# Tuning a minibinder against NrdR

The surface this minibinder covered on NrdR, a bacterial transcriptional repressor, ran from a helical patch of hydrophobic and basic side chains through a loop to a strand. Every structure and outcome below was computed, so the effects are plausible predictions that no experiment has checked.

Target sequence: MICLFCKYHDTDVVETRPCDDGISIRRRRQCSKCHKRFTTYERVEQVPLVVIKKDARRERFSREKLMSGILKAIEKTSVSLEQADAIADVVEIEMKQQETTEIPSKFVGEIVARELKNVDKIAYIRFASVFKRFCRRRGLRKRSSKIIINSQSHYATVRNIRKSFFR

Starting binder, 81 residues: GEKEVKAIVKLGVKPEELIEEFEKEYGDFFEDEEVKEILSAATVTETEDGDIEIIAKGDDEQLNEAIMELFLNAAEQLAEQ

Computed backbone of the complex, before any changes:
Amino acid sequence: MICLFCKYHDTDVVETRPCDDGISIRRRRQCSKCHKRFTTYERVEQVPLVVIKKDARRERFSREKLMSGILKAIEKTSVSLEQADAIADVVEIEMKQQETTEIPSKFVGEIVARELKNVDKIAYIRFASVFKRFCRRRGLRKRSSKIIINSQSHYATVRNIRKSFFR
Amino acid sequence: GEKEVKAIVKLGVKPEELIEEFEKEYGDFFEDEEVKEILSAATVTETEDGDIEIIAKGDDEQLNEAIMELFLNAAEQLAEQ
């Protein structure tokens, strides 16, 4: 590696240590000519992943945004934060295994849905609503509708089970 | 016991239009027959005032709320049109 100070073509590694939990390698280097020292870091080359929304808009993949969607879907369920984190890991692994760095948002959502369905049916159902909002543009606040929700009925179920009921 | 979540939505359309929008938004997510059976616990009807009444019934209140969220999201999509 070229020396940063005198541009001599030969520098020696005098110390090597792993850093960032083994993800990077820190090396201390010394020029063979001017004897000055400098530090370099070696990392695996990372190509940014891009998520393509339903409206063809392009957005850089964010693990934080993905986790936010998963966490909302698992609210008040038995799904743990560790399970949510594991689902996000699976998503990232499968995205990185694609031949392109441009990933449809539908693909991301399908992986999350698949993983949630195997863990908790309520979380899976709630994710559908979260996923549809995630795929759309922000700005749903422009709409105005009046909705009245009344959460009522205690059952003392004296009467037996009703089996099917679409009308 | 069986519980209930109820909403009244003012859209100016028939209940069938809301059901169609729901199927458009979510049909590809809910091809599983077990999930379809869970969703069949919801009813969508017209009130005397011409509004839409959505009722989700079941023993699990969190599930009823999740089902209601899906229908309310579909209603918001119709309101955008």
């Amino acid at each position: 590696m070229i020396c940063l100070f005198c541009k001599y073509h030969d520098t020696d590694v005098v110390e090597t240590r792993p850093c960032d939990d083994g993800i990077s390698i820190r090396r201390r280097r010394q020029c063979s000519k001017c004897h000055k020292r400098f530090t370099t870091y070696e990392r695996v080359e990372q190509v940014p992943l891009v998520v393509i929304k339903k409206d063809a808009r392009r957005e850089r993949f964010s693990r934080e945004k993905l986790m936010s969607g998963i966490l909302k879907a698992i609210e008040k369920t038995s799904v743990s934060l560790e399970q949510a984190d594991a689902i996000a890991d699976v998503v990232e692994i499968e995205m990185k295994q694609q031949e392109t760095t441009e990933i449809p948002s539908k693909f991301v959502g399908e992986i999350v849905a698949r993983e949630l369905k195997n863990v908790d049916k309520i979380a899976y159902i709630r994710f559908a609503s979260v996923f549809k909002r995630f795929c759309r543009r922000r700005g749903l606040r422009k709409r105005s509708s009046k909705i009245i929700i009344n959460s009522q009925s205690h059952y003392a179920t004296v009467r037996n089970i009703r089996k099917s009921f679409f009308r | 016991g069986e519980k209930e979540v109820k909403a009244i939505v003012k859209l100016g359309v028939k209940p069938e239009e809301l059901i169609e929008e729901f199927e458009k938004e979510y049909g590809d997510f809910f091809e599983d027959e077990e999930v379809k059976e869970i969703l069949s616990a919801a009813t969508v009807t017209e009130t005397e005032d011409g509004d839409i009444e959505i009722i989700a019934k079941g023993d699990d209140e969190q599930l009823n709320e999740a089902i209601m969220e899906l229908f309310l999201n579909a209603a918001e999509q119709l309101a955008e049109q």

Each mutant was made from the parent, meaning the best design so far. Substitutions were always on the binder, and the residues named as contact partners belong to the target.

## Lys3Leu and Glu76Asp

Lys3, on the binder's first strand, had no lasting contact, while Glu76, on its third helix, formed a salt bridge with Arg133. Predicted affinity roughly matched that of the parent, which was kept. Leu3 rested against Ser153, and Asp76 held Arg133 while reaching Arg143 and Ser144, but the added contacts brought no clear benefit.

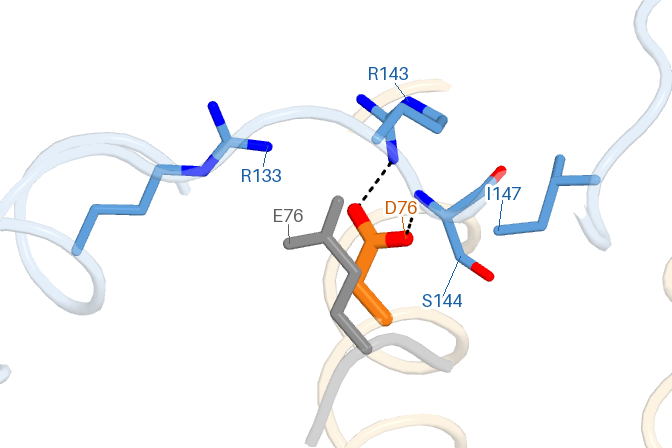
Glu76Asp, with the old side chain gray, the new one orange, and target Arg133, Arg143 and Ser144 blue. Only one of the repeated predictions is pictured each time, with dashes for its possible hydrogen bonds; the text follows the consensus of the predictions, so the two can differ.

## Glu2His and Ala79Trp

Near the binder's ends, Glu2 grazed Thr157 and Ala79 grazed Arg143. Computed binding was about flat against the parent. Neither new ring found a stable partner, which may explain the indifference.

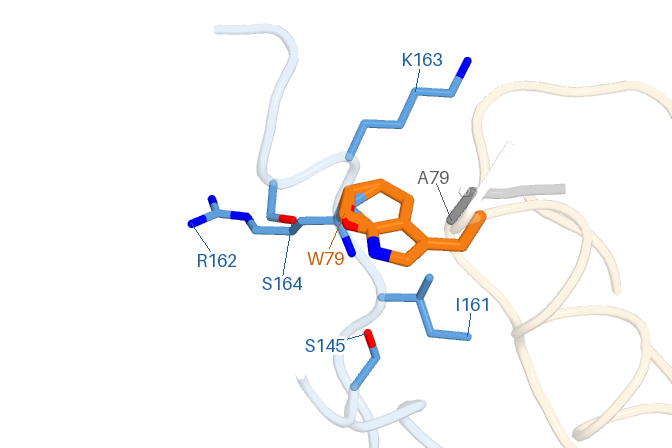
Ala79Trp with target Ser145, Ile161 and Arg162.

## Tyr26Ile and Ala66Asn

Tyr26, on the first helix, lay against Ala128 and Lys132, and Ala66, on the third, against Arg126. This mutant was predicted to engage the target less tightly than the parent. Asn66 added a hydrogen bond to Ser129, but Ile26 lost touch with the target. The missing aromatic packing may have outweighed the new bond.

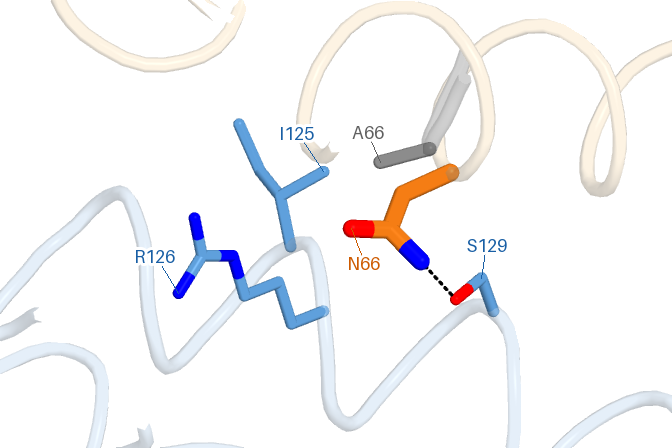
Ala66Asn with target Ile125, Arg126 and Ser129.

## Val5Thr and Leu72Val

Val5, on the first strand, brushed Ser151, while Leu72, on the third helix, leaned on Ile147 and Ile149. Here the substitutions raised predicted binding, and the mutant became the parent. Thr5 made only glancing contacts and Val72 kept Ile147. Elsewhere, binder Glu25 packed against Lys132, binder Asp28 paired with that lysine, and binder Gln62 reached Ile122, so the benefit may have been indirect.

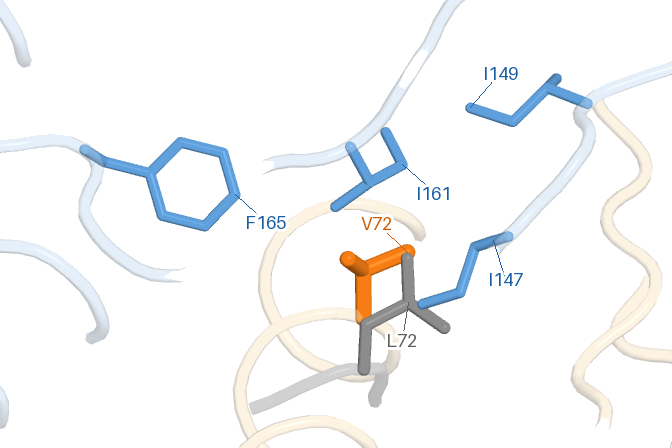
Leu72Val with target Ile147 and Ile149.

## Gln62Lys and Val72Leu

On the third helix, Gln62 touched target Lys76 and Ile122, and Val72 touched Ile147. With both substitutions in place, modelled binding fell. The binder shifted, Lys62 only skimmed its neighbours, and Leu72 met Ile149 instead. Binder Glu25 also stopped packing against Lys132, so looser packing was a possible cause.

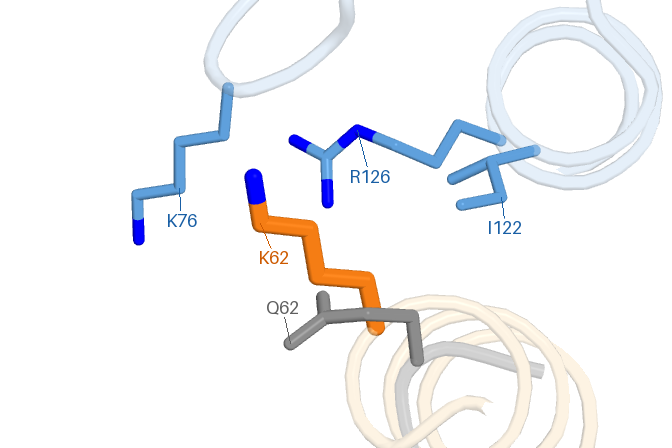
Gln62Lys with target Lys76, Ile122 and Arg126.

## Lys10Tyr and Asp28Glu

Lys10, in a loop, grazed Lys146, and Asp28, on the first helix, paired with Lys132. Predicted affinity decreased relative to the parent. Tyr10 gained a backbone hydrogen bond to Lys146 and packed there and against Ile148. Glu28, however, switched to Lys106, close to the target's Glu110, where like charges may have repelled.

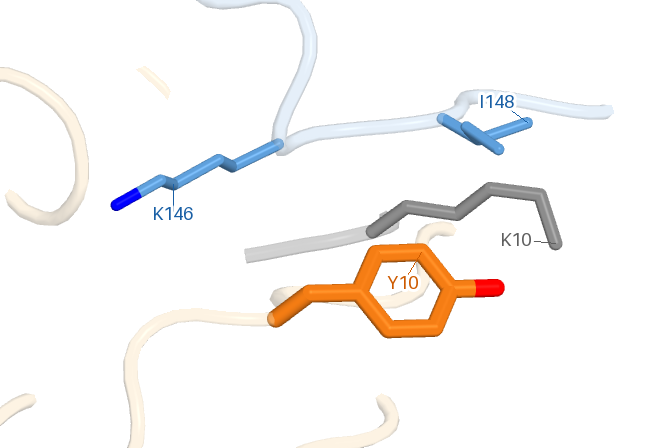
Lys10Tyr with target Lys146 and Ile148.

## Ala7Leu and Ala66Asp

Ala7, on the first strand, sat against Ile149, and Ala66 against Arg126. Computed binding was down versus the parent. Leu7 kept its partner and Asp66 formed a salt bridge with Arg126, but the binder moved and its first helix lost contacts with Ala128 and Lys132. Position 66 may have had little room for a larger, polar side chain.

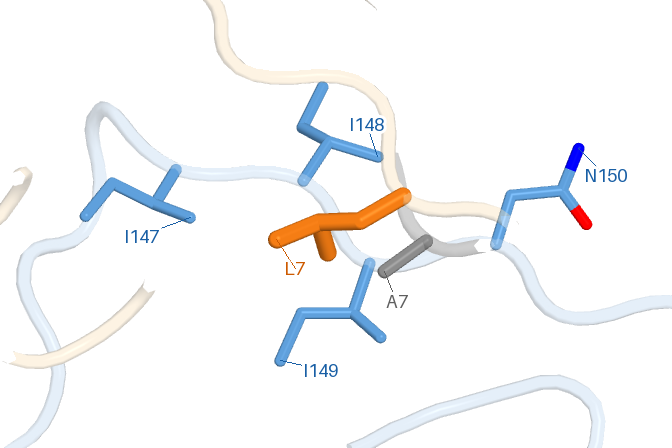
Ala7Leu with target Ile147, Ile148 and Ile149.

## Gln62Pro and Ala79Glu

Gln62 rested on target Lys76 and Ile122, while Ala79 just reached Ser145. The binder bearing this pair was expected to hold less tightly than the parent. Glu79 hydrogen-bonded to Ser144, but Pro62 lost Ile122, and the first helix gave up salt bridges to Lys132 and Arg136. Proline's rigid backbone may have contributed to the altered fit.

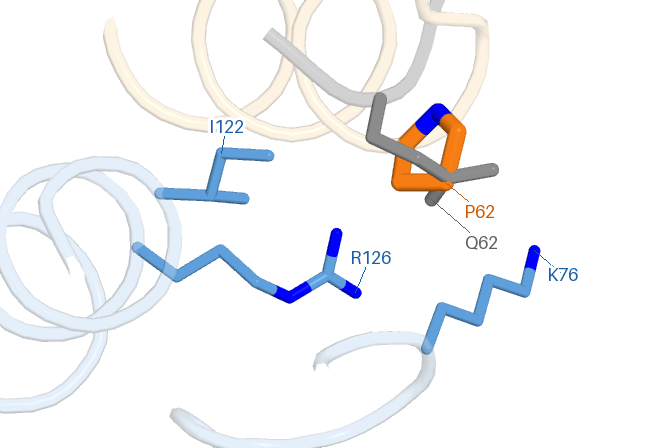
Gln62Pro with target Lys76 and Ile122.

## Glu65Tyr and Glu76Tyr

On the third helix, Glu65 lightly touched target Lys76 and Thr157, and binder Glu76 paired with Arg133. Here the tyrosines lowered predicted binding. Tyr65 made only faint contacts, and Tyr76 traded the salt bridge for packing against Ile147. Removing acids beside such a basic surface was probably costly.

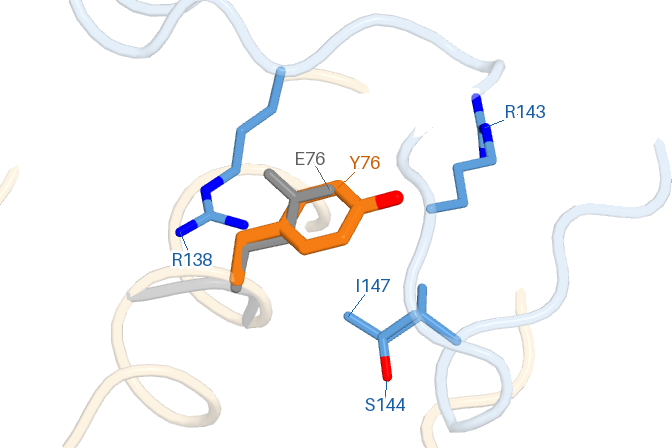
Glu76Tyr, with the old binder laid onto the new pose, and target Arg143, Ser144 and Ile147.

## Asp28Gln and Glu76Trp

Asp28 and Glu76 formed salt bridges with Lys132 and Arg133, respectively. With both replaced, modelled binding fell steeply. Gln28 merely brushed Tyr124, Trp76 settled against Ser144 and Ile147, and binder Phe29 came away from Ala113 and Phe127. Losing charge pairing and hydrophobic packing together could explain the size of the drop.

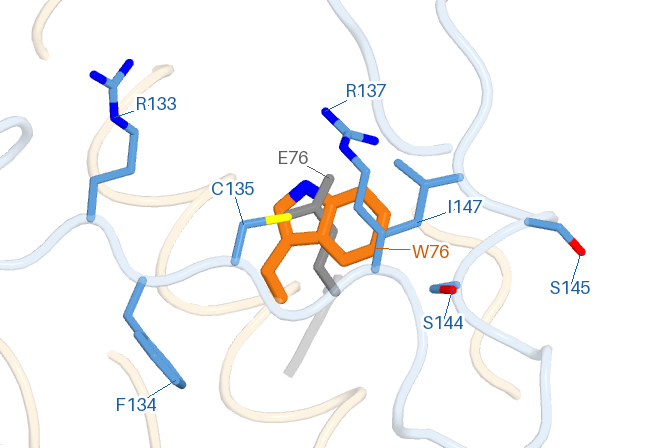
Glu76Trp with target Arg133, Ser144 and Ile147.

## Ala41Ser and Asn73Asp

Ala41, on the second helix, had no regular partner. Asn73, on the third, touched Ser129 and hydrogen-bonded to Arg133. Predicted affinity increased, and both substitutions were carried forward. Ser41 stayed out of contact, whereas Asp73 formed salt bridges with Arg133 and Arg136. Adding a charge at nearly constant size was the likelier cause, although it was not tested alone.

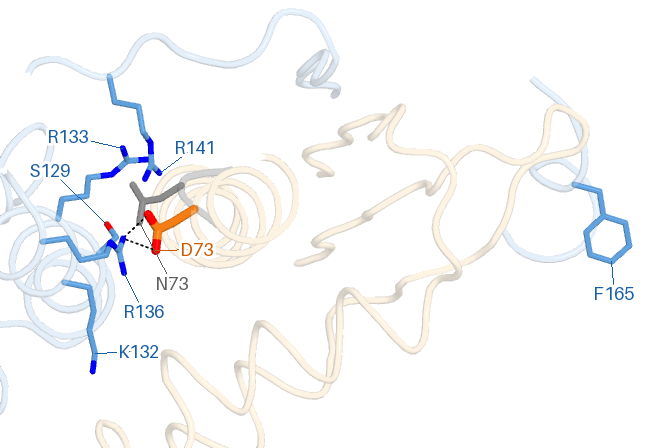
Asn73Asp with target Ser129, Arg133 and Arg136.

## Ala7Arg and Asp28Gly

In the new parent, Ala7 lay against Ile149 and Asp28 only grazed Lys132. Computed binding was essentially flat, so the parent stayed. Arg7 reached Ser151 and Gly28 had no partner. The acid was perhaps dispensable because its salt bridge had already faded.

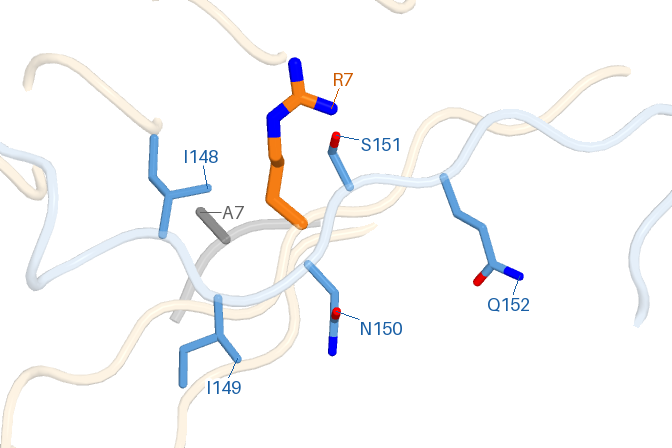
Ala7Arg with target Ile149, Asn150 and Ser151.

## Glu31Ser and Gln62Lys

Glu31, in a loop, made no sustained contact, while Gln62 still touched target Lys76 and Ile122. This mutant was predicted to engage the target more tightly, and it became the parent. Ser31 remained free, and Lys62 hydrogen-bonded to the backbone of target Lys76. As the binder shifted, its Glu34 took over Lys117 from its Asp32 and bonded to Tyr124. Gln62Lys had appeared earlier in a losing mutant, so the accompanying substitution or the changed parent probably mattered.

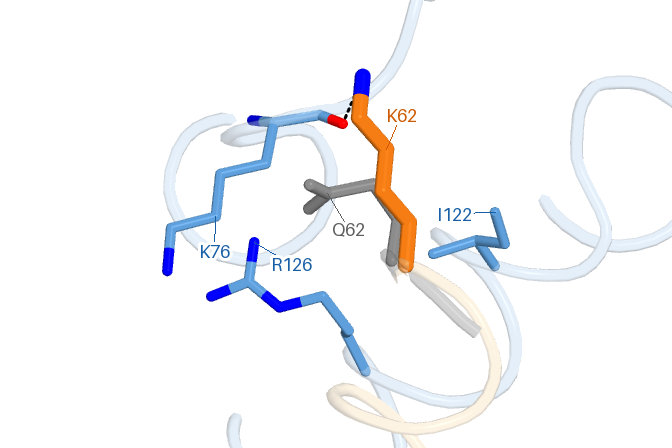
Gln62Lys with target Lys76, Ile122 and Arg126.

## Val9Gln and Leu70Ile

Val9, on the first strand, touched Ile147, and Leu70, on the third helix, touched Ile125 and Ser129. Here the pair kept predicted binding about steady and was not retained. Gln9 preserved its contact, while Ile70 only skimmed Ile125 and Ala128. The contacts did not explain why that loosening was tolerated.

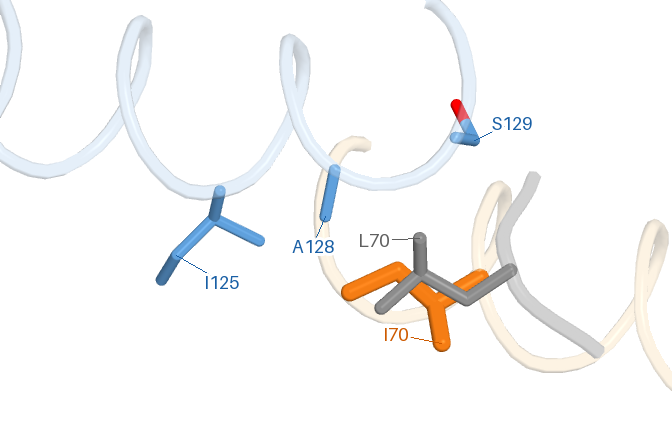
Leu70Ile with target Ile125, Ala128 and Ser129.

## Ala7Ile and Tyr26Trp

Ala7 now just brushed Ile148 and Ile149, while Tyr26 nestled against Ala128, Ser129 and Lys132. With the larger residues in place, modelled binding fell. Ile7 packed against Ile149 and Trp26 kept the tyrosine's partners, but binder Asp73 lost its salt bridge to Arg136, as did binder Glu76 to Arg133. The extra bulk may have displaced the third helix.

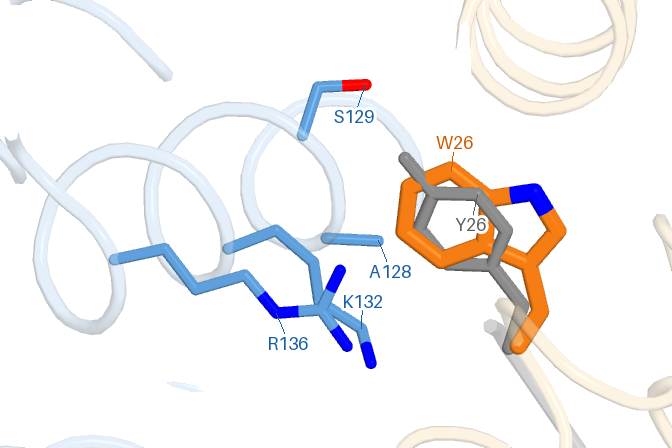
Tyr26Trp with target Ala128, Ser129 and Lys132.

## Lys62Gln and Gln77Asp

Lys62 bonded to the backbone of target Lys76, and Gln77, further along the third helix, hydrogen-bonded to Arg136. Predicted affinity was close to that of the parent, which was kept. Gln62 preserved the backbone bond and regained Ile122, and Asp77 paired with Lys132 and Arg136. Binder Tyr26 lost Ser129 and Lys132, possibly cancelling those gains.

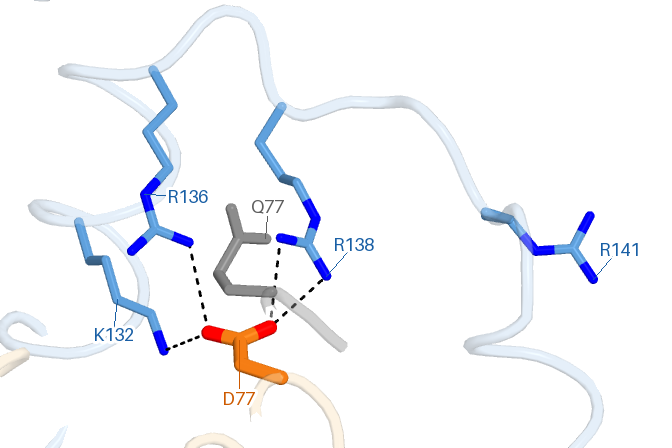
Gln77Asp with target Lys132 and Arg136.

## Val72Ala and Asp73Ser

Val72 no longer had a consistent partner, while Asp73 bridged Arg133 and Arg136. Computed binding was down against the parent. Ala72 also lacked a partner, and Ser73 hydrogen-bonded to Arg136, probably a poor replacement for the salt bridges.

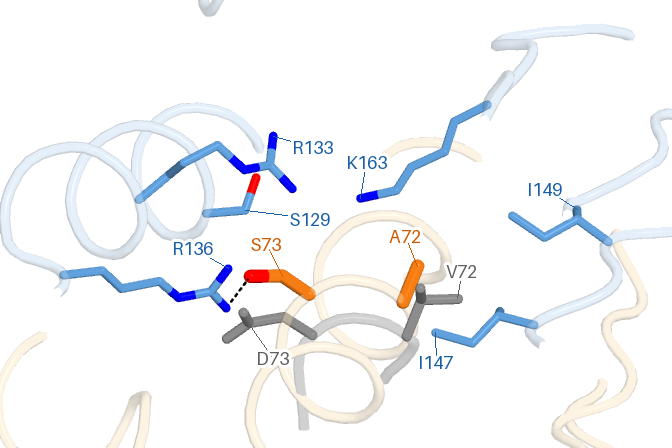
Asp73Ser and Val72Ala with target Arg133, Arg136 and Ile147.

## What NrdR wants from a binder

The best design carried Val5Thr, Glu31Ser, Ala41Ser, Gln62Lys, Leu72Val and Asn73Asp. Its predicted binding was far better than the starting design's, and its interface was modelled with confidence.

Final binder: GEKETKAIVKLGVKPEELIEEFEKEYGDFFSDEEVKEILSSATVTETEDGDIEIIAKGDDEKLNEAIMELFVDAAEQLAEQ

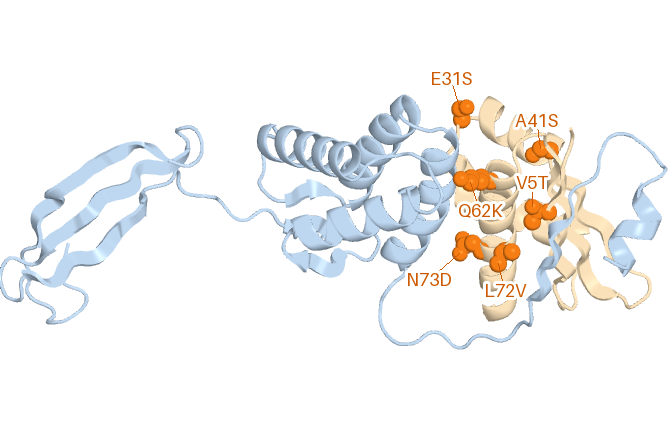
The final complex, with the target pale blue, the binder pale orange and the side chains changed from the start as orange spheres.

The predictions favored a hydrophobic core edged with acids. Binder Tyr26, Phe29 and Phe30 covered the target helix around Tyr124 and Ala128, while binder Leu63, Ala66 and Leu70 met Ile122, Ile125, Arg126 and Ser129. Along the third helix, binder Glu69, Asp73, Glu76 and Glu80 paired with the target's arginines, and binder Glu25, Asp28 and Glu34 supplied further salt bridges.

Because substitutions came in pairs, preferences at single positions remain inferences. On the binder, the predictions favored tyrosine at 26, a small alanine at 66, valine over leucine at 72, aspartate at 73 and either acid at 76. They argued against aromatic rings at 76, larger polar residues at 66, and new contacts won at the expense of the first helix's hold on target Ala128 and Lys132.